# Mutating a helical minibinder against a YpoC-like protein

The surface this binder covers belongs to a YpoC-like domain-containing protein from Bacillaceae. It is mostly helical, with short stretches of loop, and presents aromatic rings among charged side chains. A 78-residue minibinder lies across it. Every structure and every effect on binding described here comes from computation rather than experiment.

Target sequence, possibly a single domain of the protein: MDNQLIIPFLEELELEGLNENVDQAISNLLSDWERIKVELEGLYRNRDQKSTLQGMKKGIGLFIQFLYWSNDRQINSKEPILINHLVITPVNLDERLAYILSRPNLFHSYRQLSELMTEQAKQYAKKNIVKKRLNQKG

Starting binder: MSDRERAERIIRRIRELLDELRESPENLELEERIRRLITRAARRGDPEAVRELSELLDQLDDIVLEEFEREAARRRRQ

Folding the sequences together gives this model.
Amino acid sequence: MDNQLIIPFLEELELEGLNENVDQAISNLLSDWERIKVELEGLYRNRDQKSTLQGMKKGIGLFIQFLYWSNDRQINSKEPILINHLVITPVNLDERLAYILSRPNLFHSYRQLSELMTEQAKQYAKKNIVKKRLNQKG
Amino acid sequence: MSDRERAERIIRRIRELLDELRESPENLELEERIRRLITRAARRGDPEAVRELSELLDQLDDIVLEEFEREAARRRRQ
């Protein structure tokens, strides 16, 4: 009954369980994403299709990990990826992520992924502001 | 109207929008509109229409990549 995400290269994604506090893990993930963005943009400019595909797979893995961690969830590598249970997500996530997964080589898929990352970072930042306000009692 | 006639009309519209985007490649709203039209039409189309829509998606991607290359070149000169 659940809408599981079909990821044809699931084994190639380096998905991890949380082994540190979630805020530090997300910070490290976003730093990795910034490095991968720079690499991907160079690879697309050079029309290196094999390397862009590999970079996009890494980026997709980081995004899925970010989705889970920012929703206080851990990925279990032996279970399907389910995004319909996540509370904070970008708008139209199902359609946009399905598009990326269907044609991960396209430069436009990279653009969509980068937008999803930015939107999720904003959601995560908003969550942290609310959390700080609740923790700061009078 | 038949599914084929509907697909042909949508494909013709997408080509018109692609021509428009080539004249204004920085237009992000038009870019996204074209992407949605292609994606939604491909879900309903027969195999021939799907193949043609896939080629149109490749054309969209070329336009977007070329604009990205122009923007990147501009930043490097500054």
């Amino acid at each position: 009954m659940d809408n599981q995400l079909i990821i044809p290269f699931l084994e190639e994604l380096e998905l991890e369980g949380l082994n540190e506090n979630v805020d530090q893990a997300i910070s490290n993930l976003l730093s990795d994403w910034e490095r991968i963005k720079v690499e991907l943009e160079g690879l697309y400019r050079n029309r290196d299709q094999k390397s862009t595909l590999q970079g996009m797979k890494k980026g997709i893995g980081l995004f899925i990990q970010f989705l889970y961690w920012s929703n206080d969830r851990q990925i279990n590598s032996k279970e399907p990826i389910l995004i319909n249970h996540l509370v904070i997500t970008p708008v139209n996530l199902d359609e946009r992520l399905a598009y990326i997964l269907s044609r991960p080589n396209l430069f436009h898929s990279y653009r969509q992924l980068s937008e999803l990352m930015t939107e999720q970072a904003k959601q995560y930042a908003k969550k942290n502001i609310v959390k700080k306000r609740l923790n700061q009692k009078g | 109207m038949s599914d084929r006639e509907r697909a042909e009309r949508i494909i013709r519209r997408i080509r018109e929008l692609l021509d428009e985007l080539r004249e204004s490649p920085e237009n992000l709203e038009l870019e996204e509109r074209i992407r949605r039209l292609i994606t939604r039409a491909a879900r309903r189309g027969d195999p021939e229409a799907v193949r043609e829509l896939s080629e149109l998606l490749d054309q969209l991607d070329d336009i977007v990549l070329e604009e990205f290359e122009r923007e990147a070149a501009r930043r490097r000169r500054q």

The binder's helix 2 meets the target's Glu95, Tyr99, His108, Arg111 and Gln112. Helix 3 runs from the target's Arg103, past Leu106 and Phe107, to Glu41, Tyr44 and Arg47. All mutations are in the binder. Each mutant is built on and compared with the working design, the best so far, which at first is the starting binder.

## Glu31Gln/Leu65Ala

Glu31Gln/Leu65Ala is modeled first, and it appears to leave binding essentially unaffected. On helix 2, Gln31 gives up glutamate's hydrogen bond to target His108 and salt bridge to Arg111. On helix 3, Ala65 keeps target Phe107 but cannot reach Tyr44 or Arg47. A new salt bridge from binder Glu69 to target Arg45 may compensate. The working design stays.

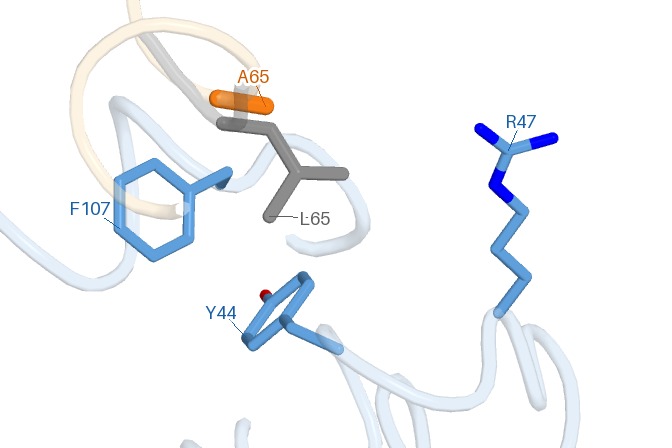
Leu65Ala beside target Tyr44, Arg47 and Phe107, with the old side chain gray, the new one orange and target residues blue. The close-ups each come from a single predicted structure, whose polar contacts are dashed; only those that persist from model to model count as bonds in the text.

## Glu31Arg/Arg43Glu/Leu65Val/Ala72Met

Glu31Arg/Arg43Glu/Leu65Val/Ala72Met is worth a look, because it is predicted to impair binding severely. No reliable complex emerges, so the new contacts are unknown. Arg31 would put a positive charge where glutamate paired with target Arg111, a plausible source of repulsion, but the other mutations may contribute. The mutant is discarded.

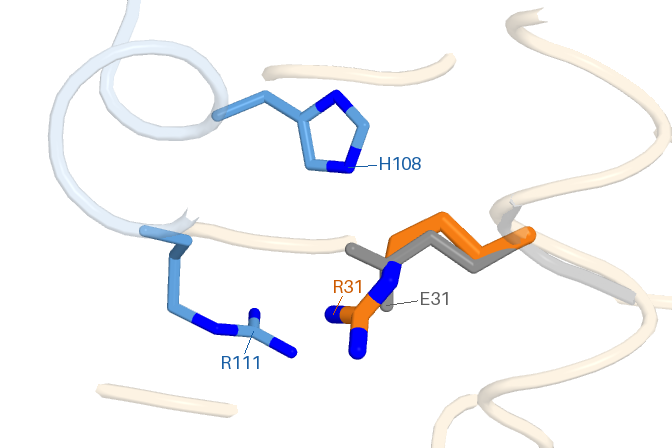
Glu31Arg near target His108 and Arg111, with the mutant laid onto the earlier pose.

## Leu28Arg/Glu32Asp

The computed effect of Leu28Arg/Glu32Asp is neutral. On helix 2, Arg28 rests against target Arg111 despite their like charges, and the shorter Asp32 loses the hydrogen bond to target Gln112. Binder Arg35 also loses its salt bridge to target Glu95. Neither lost bond seems essential, and the working design is unchanged.

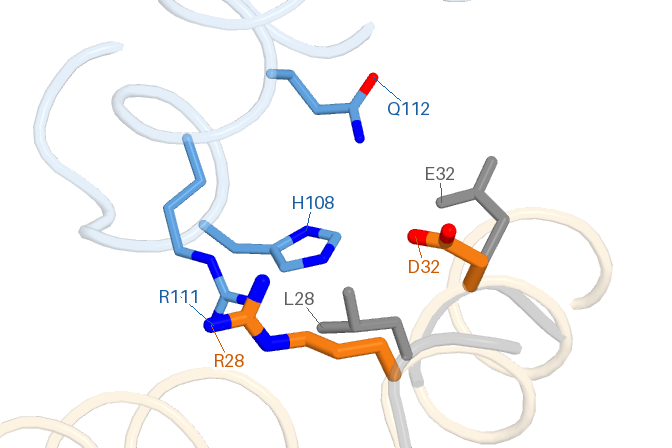
Glu32Asp and Leu28Arg beside target His108, Arg111 and Gln112.

## Leu28Trp/Arg35Leu/Arg36Ser/Phe68Tyr

In silico, Leu28Trp/Arg35Leu/Arg36Ser/Phe68Tyr should lower affinity. The binder shifts: Trp28 lands on target Tyr44, Arg45 and Phe107, Leu35 leaves Glu95 and Tyr99, and Ser36 hydrogen-bonds to Arg111. Tyr68 moves from target Glu41 and Phe107 to Gln49, Asn105 and Leu106. These new contacts apparently do not repay the loss of the original arrangement, and the mutant is dropped.

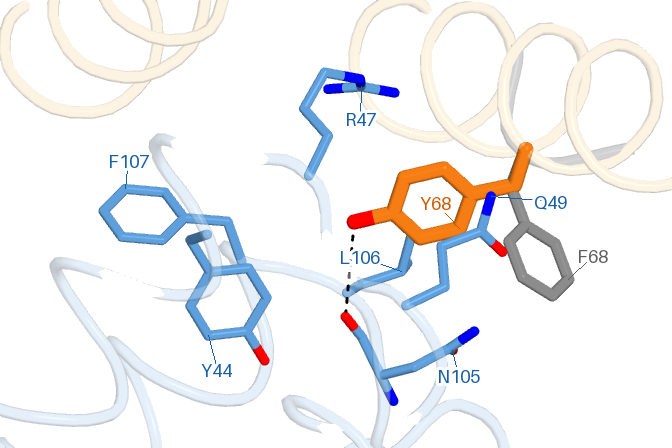
Phe68Tyr with target Tyr44, Arg47, Gln49, Asn105, Leu106 and Phe107, the old binder laid onto the new pose.

## Ser54Trp/Leu60Thr

If Ser54Trp/Leu60Thr were made, binding would probably be compromised. On helix 3, Trp54 only grazes target Arg103, to which serine hydrogen-bonded, and Thr60 loses a marginal contact with His108. Binder Glu31 also leaves target His108, while binder Arg35 loses Glu95 and approaches the like-charged Arg111. The disturbance thus reaches helix 2, and neither mutation is kept.

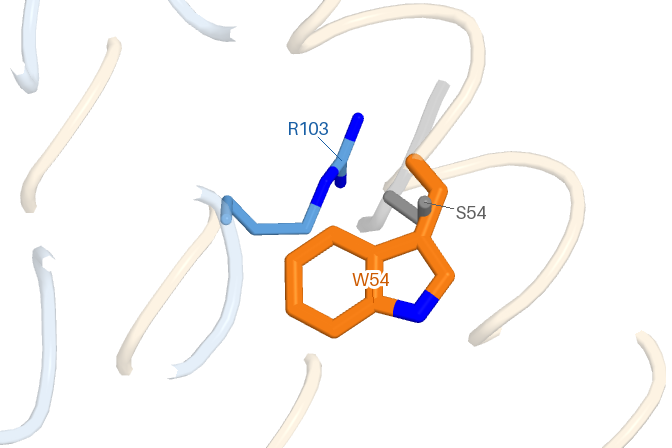
Ser54Trp beside target Arg103.

## Ser54His/Asp61Ser

Modeled next is Ser54His/Asp61Ser, which appears to enhance binding. His54 also gives up the hydrogen bond to target Arg103. Ser61, midway along helix 3, no longer packs against target Phe107 but retains contact with Leu106 and hydrogen bonds to the backbone of Phe107 and His108. A neutral hydroxyl may serve there at a lower cost of shedding water than a carboxylate, though neither mutation is tested alone. This becomes the working design.

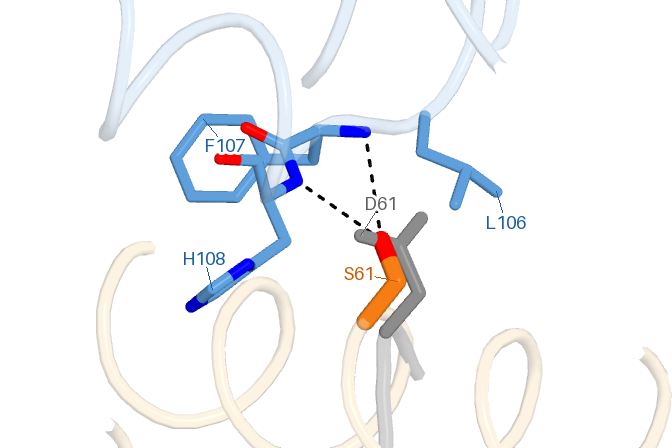
Asp61Ser beside target Leu106, Phe107 and His108.

## His54Leu/Leu57Val/Val64Leu/Leu65Trp

His54Leu/Leu57Val/Val64Leu/Leu65Trp merits attention, because it is expected to impair binding greatly. The model finds no dependable placement for the binder. Previously, Leu57 lay against target Tyr99 and Leu106, Val64 against Phe107, His108 and Arg111, and Leu65 against Arg47 and Phe107. Enlarging both 64 and 65 may overcrowd the target's Phe107 ring. The mutant is set aside.

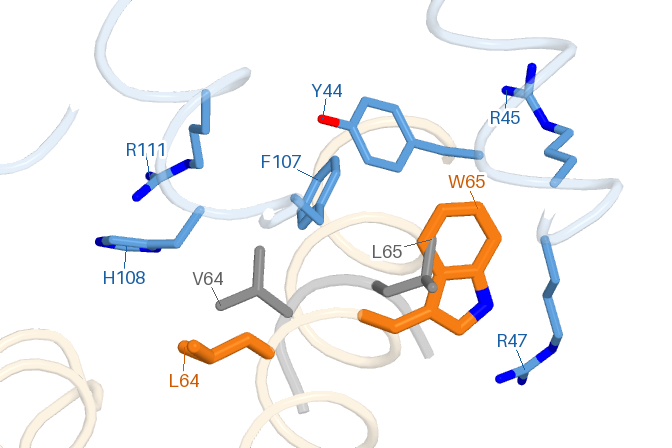
Leu65Trp and Val64Leu near target Tyr44, Arg45, Arg47, Phe107, His108 and Arg111.

## Arg35Asn/Glu69Gln

The predicted effect of Arg35Asn/Glu69Gln is strongly negative, and the binder's position becomes uncertain. Arg35 had paired with target Glu95 and stretched along Tyr99, His108 and Gln112, a span asparagine is probably too short to cover. Gln69 removes the charge that paired with target Arg47. With both helices altered, the cause cannot be assigned. The working design stays.

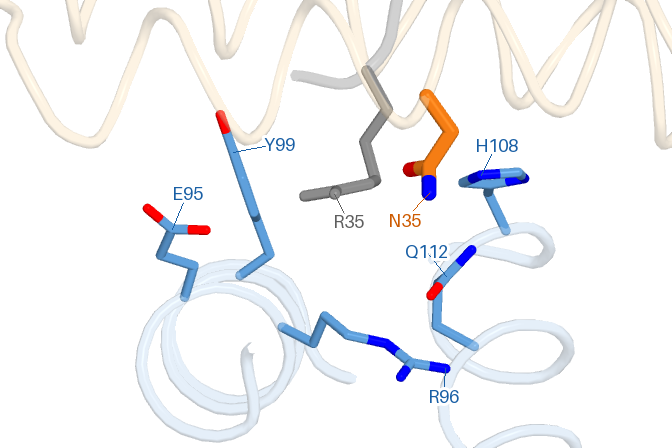
Arg35Asn near target Glu95, Arg96, Tyr99, His108 and Gln112.

## Phe68Trp/Ala72Glu

In silico, Phe68Trp/Ala72Glu should raise affinity. Trp68 meets the same target residues as phenylalanine, Glu41, Arg45 and Phe107, with a broader ring. One helical turn further on, Glu72 forms a salt bridge with target Arg45, which alanine only brushed. Binder His54 also gains a backbone hydrogen bond with target Arg103. Extra ring surface and a complementary charge may both help, and the pair is carried forward.

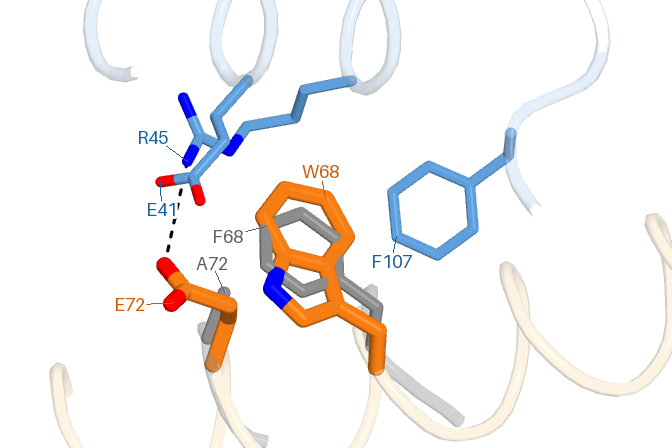
Phe68Trp and Ala72Glu beside target Glu41, Arg45 and Phe107.

## Ala42Leu/Gly45Ala/Glu66Asp/Glu69Leu

If Ala42Leu/Gly45Ala/Glu66Asp/Glu69Leu were made, binding would probably improve. Leu69 trades glutamate's salt bridge to target Arg47 for packing against Arg45 and Arg47, while Asp66, previously out of contact, takes over the charge pairing. Arginine has a hydrocarbon stem as well as a charged tip, so this arrangement plausibly serves both.

Binder Leu65 and Trp68 gain contact with target Tyr44, although Leu65 leaves Arg47 and the His54 hydrogen bond disappears. Leu42 on helix 2 just reaches target Ser102, and the binder's loop residue Ala45 makes no lasting contact. All four mutations enter the working design, their individual contributions unknown.

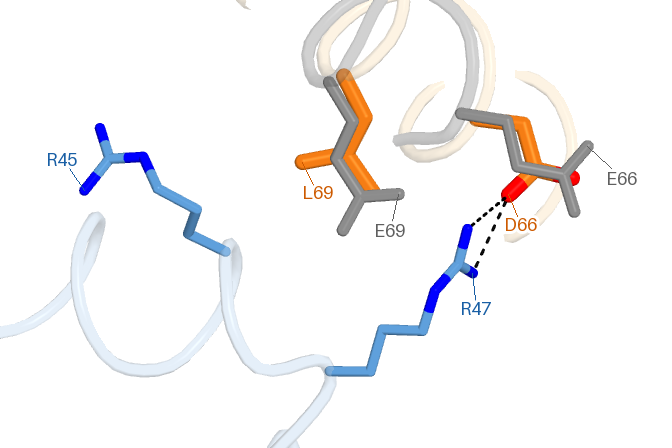
Glu69Leu and Glu66Asp beside target Arg45 and Arg47.

## Leu57Val/Leu65Phe

The model for Leu57Val/Leu65Phe suggests that binding is about unchanged. Val57 keeps target Tyr99 but loses Arg103, while Phe65 adds Arg47 to its contacts with Tyr44 and Phe107. Nearby, binder Asp66 loses its salt bridge, and Trp68 and Leu69 lose some packing. Gains and losses seem to cancel, so the working design stays.

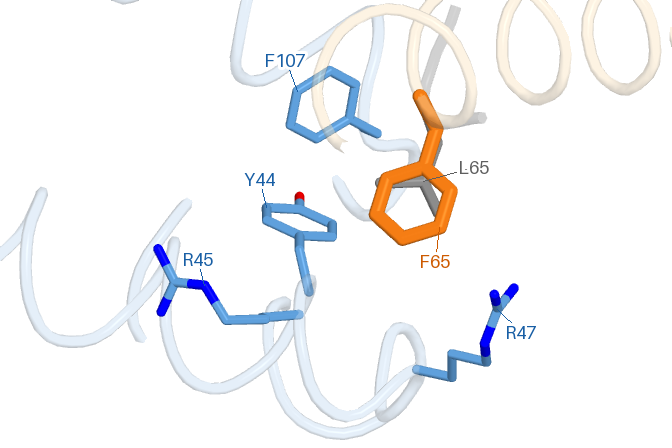
Leu65Phe beside target Tyr44, Arg45, Arg47 and Phe107.

## Glu31Tyr/Trp68Tyr/Glu72Gln/Arg76Val

Glu31Tyr/Trp68Tyr/Glu72Gln/Arg76Val is instructive, because it is predicted to weaken binding sharply. No trustworthy complex forms. The mutations remove the glutamate that bonded to target His108, shrink the ring at 68 and neutralize the partner of target Arg45. Any relief from moving the positive charge of binder Arg76 away from Arg45 seems insufficient. None is retained.

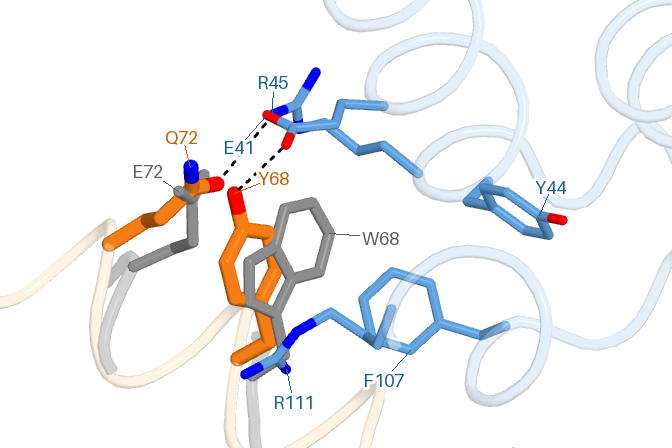
Trp68Tyr and Glu72Gln near target Glu41, Tyr44, Arg45, Phe107 and Arg111.

## Glu31Tyr/Arg36Met/Val64Thr/Arg76Ala

The modeled effect of Glu31Tyr/Arg36Met/Val64Thr/Arg76Ala is strongly negative. Tyr31 barely reaches target His108, and Met36 loosens the contact with Glu95. Thr64, similar to valine in shape but polar, keeps only target Phe107, losing His108 and Arg111. Binder Leu60 also leaves His108. Thinner packing around that histidine may outweigh Ala76's removal of a like charge near target Arg45. The mutant is dropped.

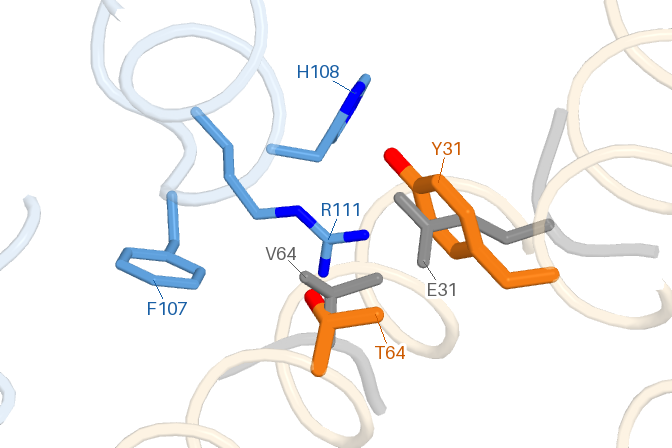
Val64Thr and Glu31Tyr beside target Phe107, His108 and Arg111.

## Leu69Asp/Arg76Asp

In silico, Leu69Asp/Arg76Asp should lower affinity greatly. Asp69 forms a salt bridge with target Arg45 in place of leucine's packing, and Asp76 has no stable contact. The binder slides, pulling its Glu31 off target His108 and its Arg35 off Tyr99 toward Arg111 and Glu115. Matching charges evidently need not help when packing and placement are lost. The working design stays.

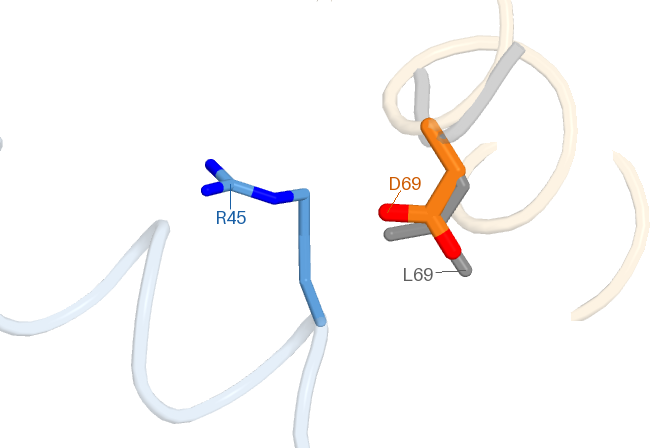
Leu69Asp beside target Arg45, with the old binder laid onto the new pose.

## Arg35His/Leu69Tyr

If Arg35His/Leu69Tyr were made, binding would probably be badly compromised. His35 retains target Tyr99 and His108 but falls short of Gln112. Tyr69 leaves target Arg45 and hydrogen-bonds to the Tyr44 backbone. Binder Asp66 loses its salt bridge to target Arg47, and binder Thr39 loses Glu95. Rigid rings may fit these sites less well than flexible chains, and both are rejected.

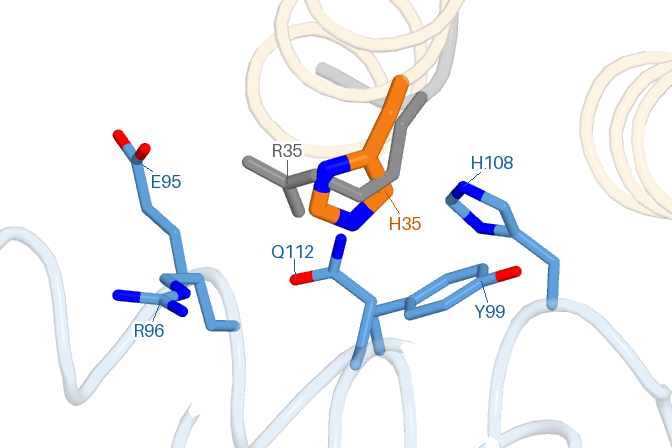
Arg35His near target Glu95, Arg96, Tyr99, His108 and Gln112.

## Arg35Tyr/His54Ile

Arg35Tyr/His54Ile, when modeled, appears to impair binding severely. Tyr35 keeps arginine's contacts with target Tyr99, His108 and Gln112 and adds a hydrogen bond to Gln112. Ile54 still lies against target Arg103. Binder Thr39 leaves target Glu95, but the contacts do not explain so large a loss. The working design stays.

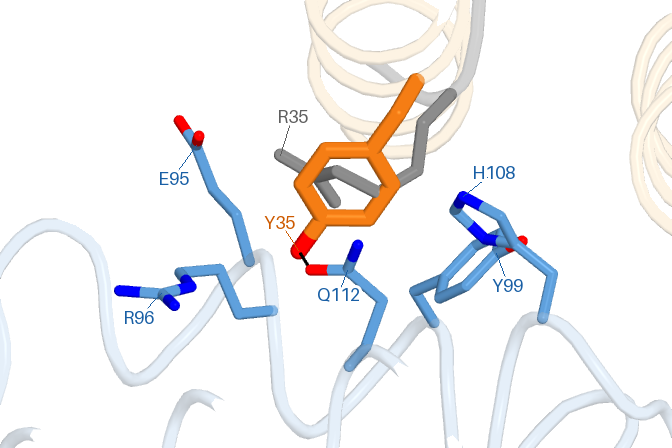
Arg35Tyr near target Glu95, Arg96, Tyr99, His108 and Gln112.

## Arg35Lys/Arg36Leu

Arg35Lys/Arg36Leu deserves a look, because it is predicted to impair binding. Lys35 preserves the charge but loses target Gln112, while Leu36 scarcely meets Glu95, against which arginine packed. Arginine's reach and flat tip may matter at 35, or the cost may lie in removing a positive residue beside the target's glutamate. Both arginines stay.

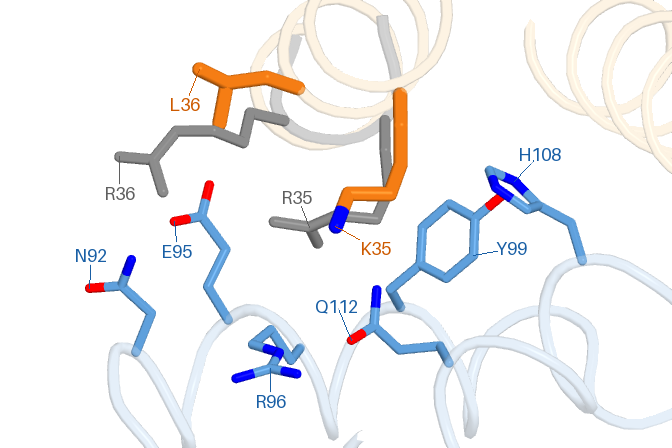
Arg35Lys and Arg36Leu near target Asn92, Glu95, Arg96, Tyr99, His108 and Gln112.

## Ser61Asp/Glu72Arg

The computed effect of Ser61Asp/Glu72Arg is negative. Asp61 keeps the backbone hydrogen bonds and regains packing with target Phe107, but Arg72 forfeits the salt bridge to Arg45. Binder Glu31 leaves target His108, and binder Arg35 moves near the like-charged Arg111. Reversing two mutations from earlier gains fits a preference for serine at 61, an acid at 72, or both. The mutant is discarded.

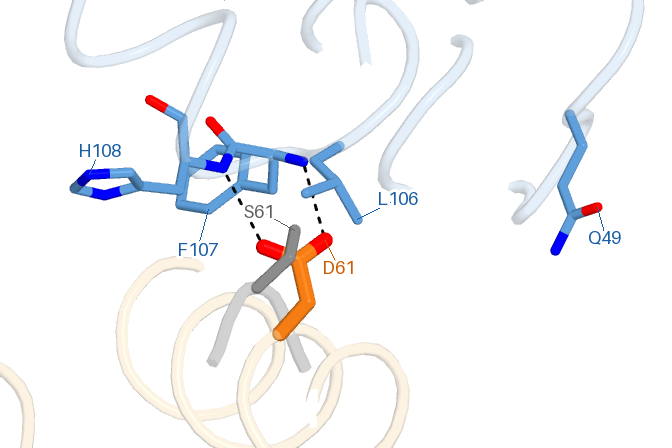
Ser61Asp near target Gln49, Leu106, Phe107 and His108.

## Leu65Ile/Trp68Glu

In silico, Leu65Ile/Trp68Glu should lower affinity drastically. The complex cannot be placed with confidence. Glu68 removes the ring that covered target Glu41, Tyr44, Arg45 and Phe107 and could bring an acid up against Glu41. The branching of Ile65 may also disturb packing on target Tyr44 and Phe107. The working design is retained.

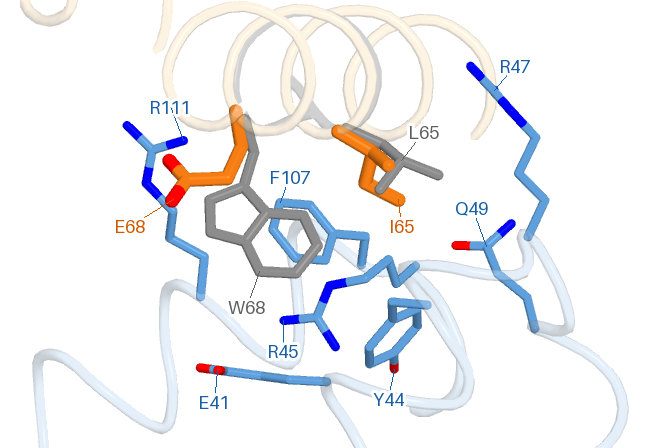
Trp68Glu and Leu65Ile near target Glu41, Tyr44, Arg45, Arg47, Gln49, Phe107 and Arg111, with the mutant laid onto the earlier pose.

## What this target wants from a binder

The best design combines Ser54His/Asp61Ser, Phe68Trp/Ala72Glu and Ala42Leu/Gly45Ala/Glu66Asp/Glu69Leu. It is predicted to bind far better than the starting binder, with a confidently modeled interface.

Final binder: MSDRERAERIIRRIRELLDELRESPENLELEERIRRLITRALRRADPEAVRELHELLDQLSDIVLDEWLREEARRRRQ

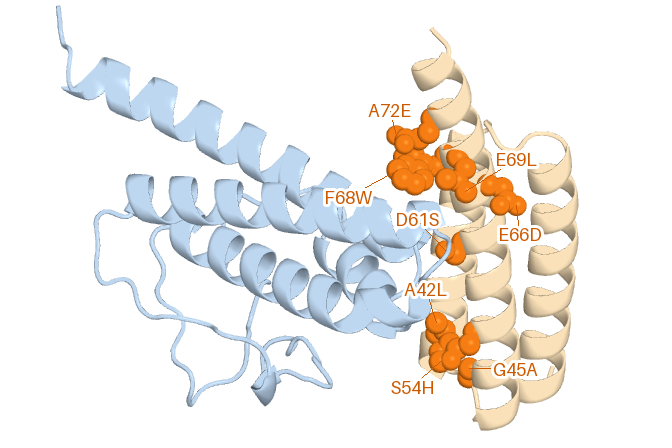
The final complex, with the target pale blue, the binder pale orange and side chains that differ from the start as orange spheres.

Because mutations came in groups, preferences at single positions remain inferences. On helix 3, the predictions favor nonpolar cover for the target's Phe107 and Tyr44: compact valine at binder position 64, leucine or phenylalanine at 65, and tryptophan at 68. They favor serine at 61 against the target's backbone. The target's Arg45 and Arg47 appear best served by leucine at 69 along their stems, with binder Asp66 and Glu72 pairing their charges. At the helix's other end, binder His54, Leu57 and Asp58 meet target Arg103.

On helix 2, the predictions favor arginine at 35, lying across target Tyr99, His108 and Gln112; every mutant replacing it fares worse, even with lysine. Binder Arg36 and Thr39 rest against target Glu95, and Glu31 bonds to His108, although glutamine is tolerated at 31 in one mutant.

The predictions argue against arginine or tyrosine at 31, crowding at 64 and 65 together, a polar residue at 64, an acid at 68 and a positive charge at 72. They also disfavor new salt bridges or hydrogen bonds that come at the expense of packing or shift the binder from its position.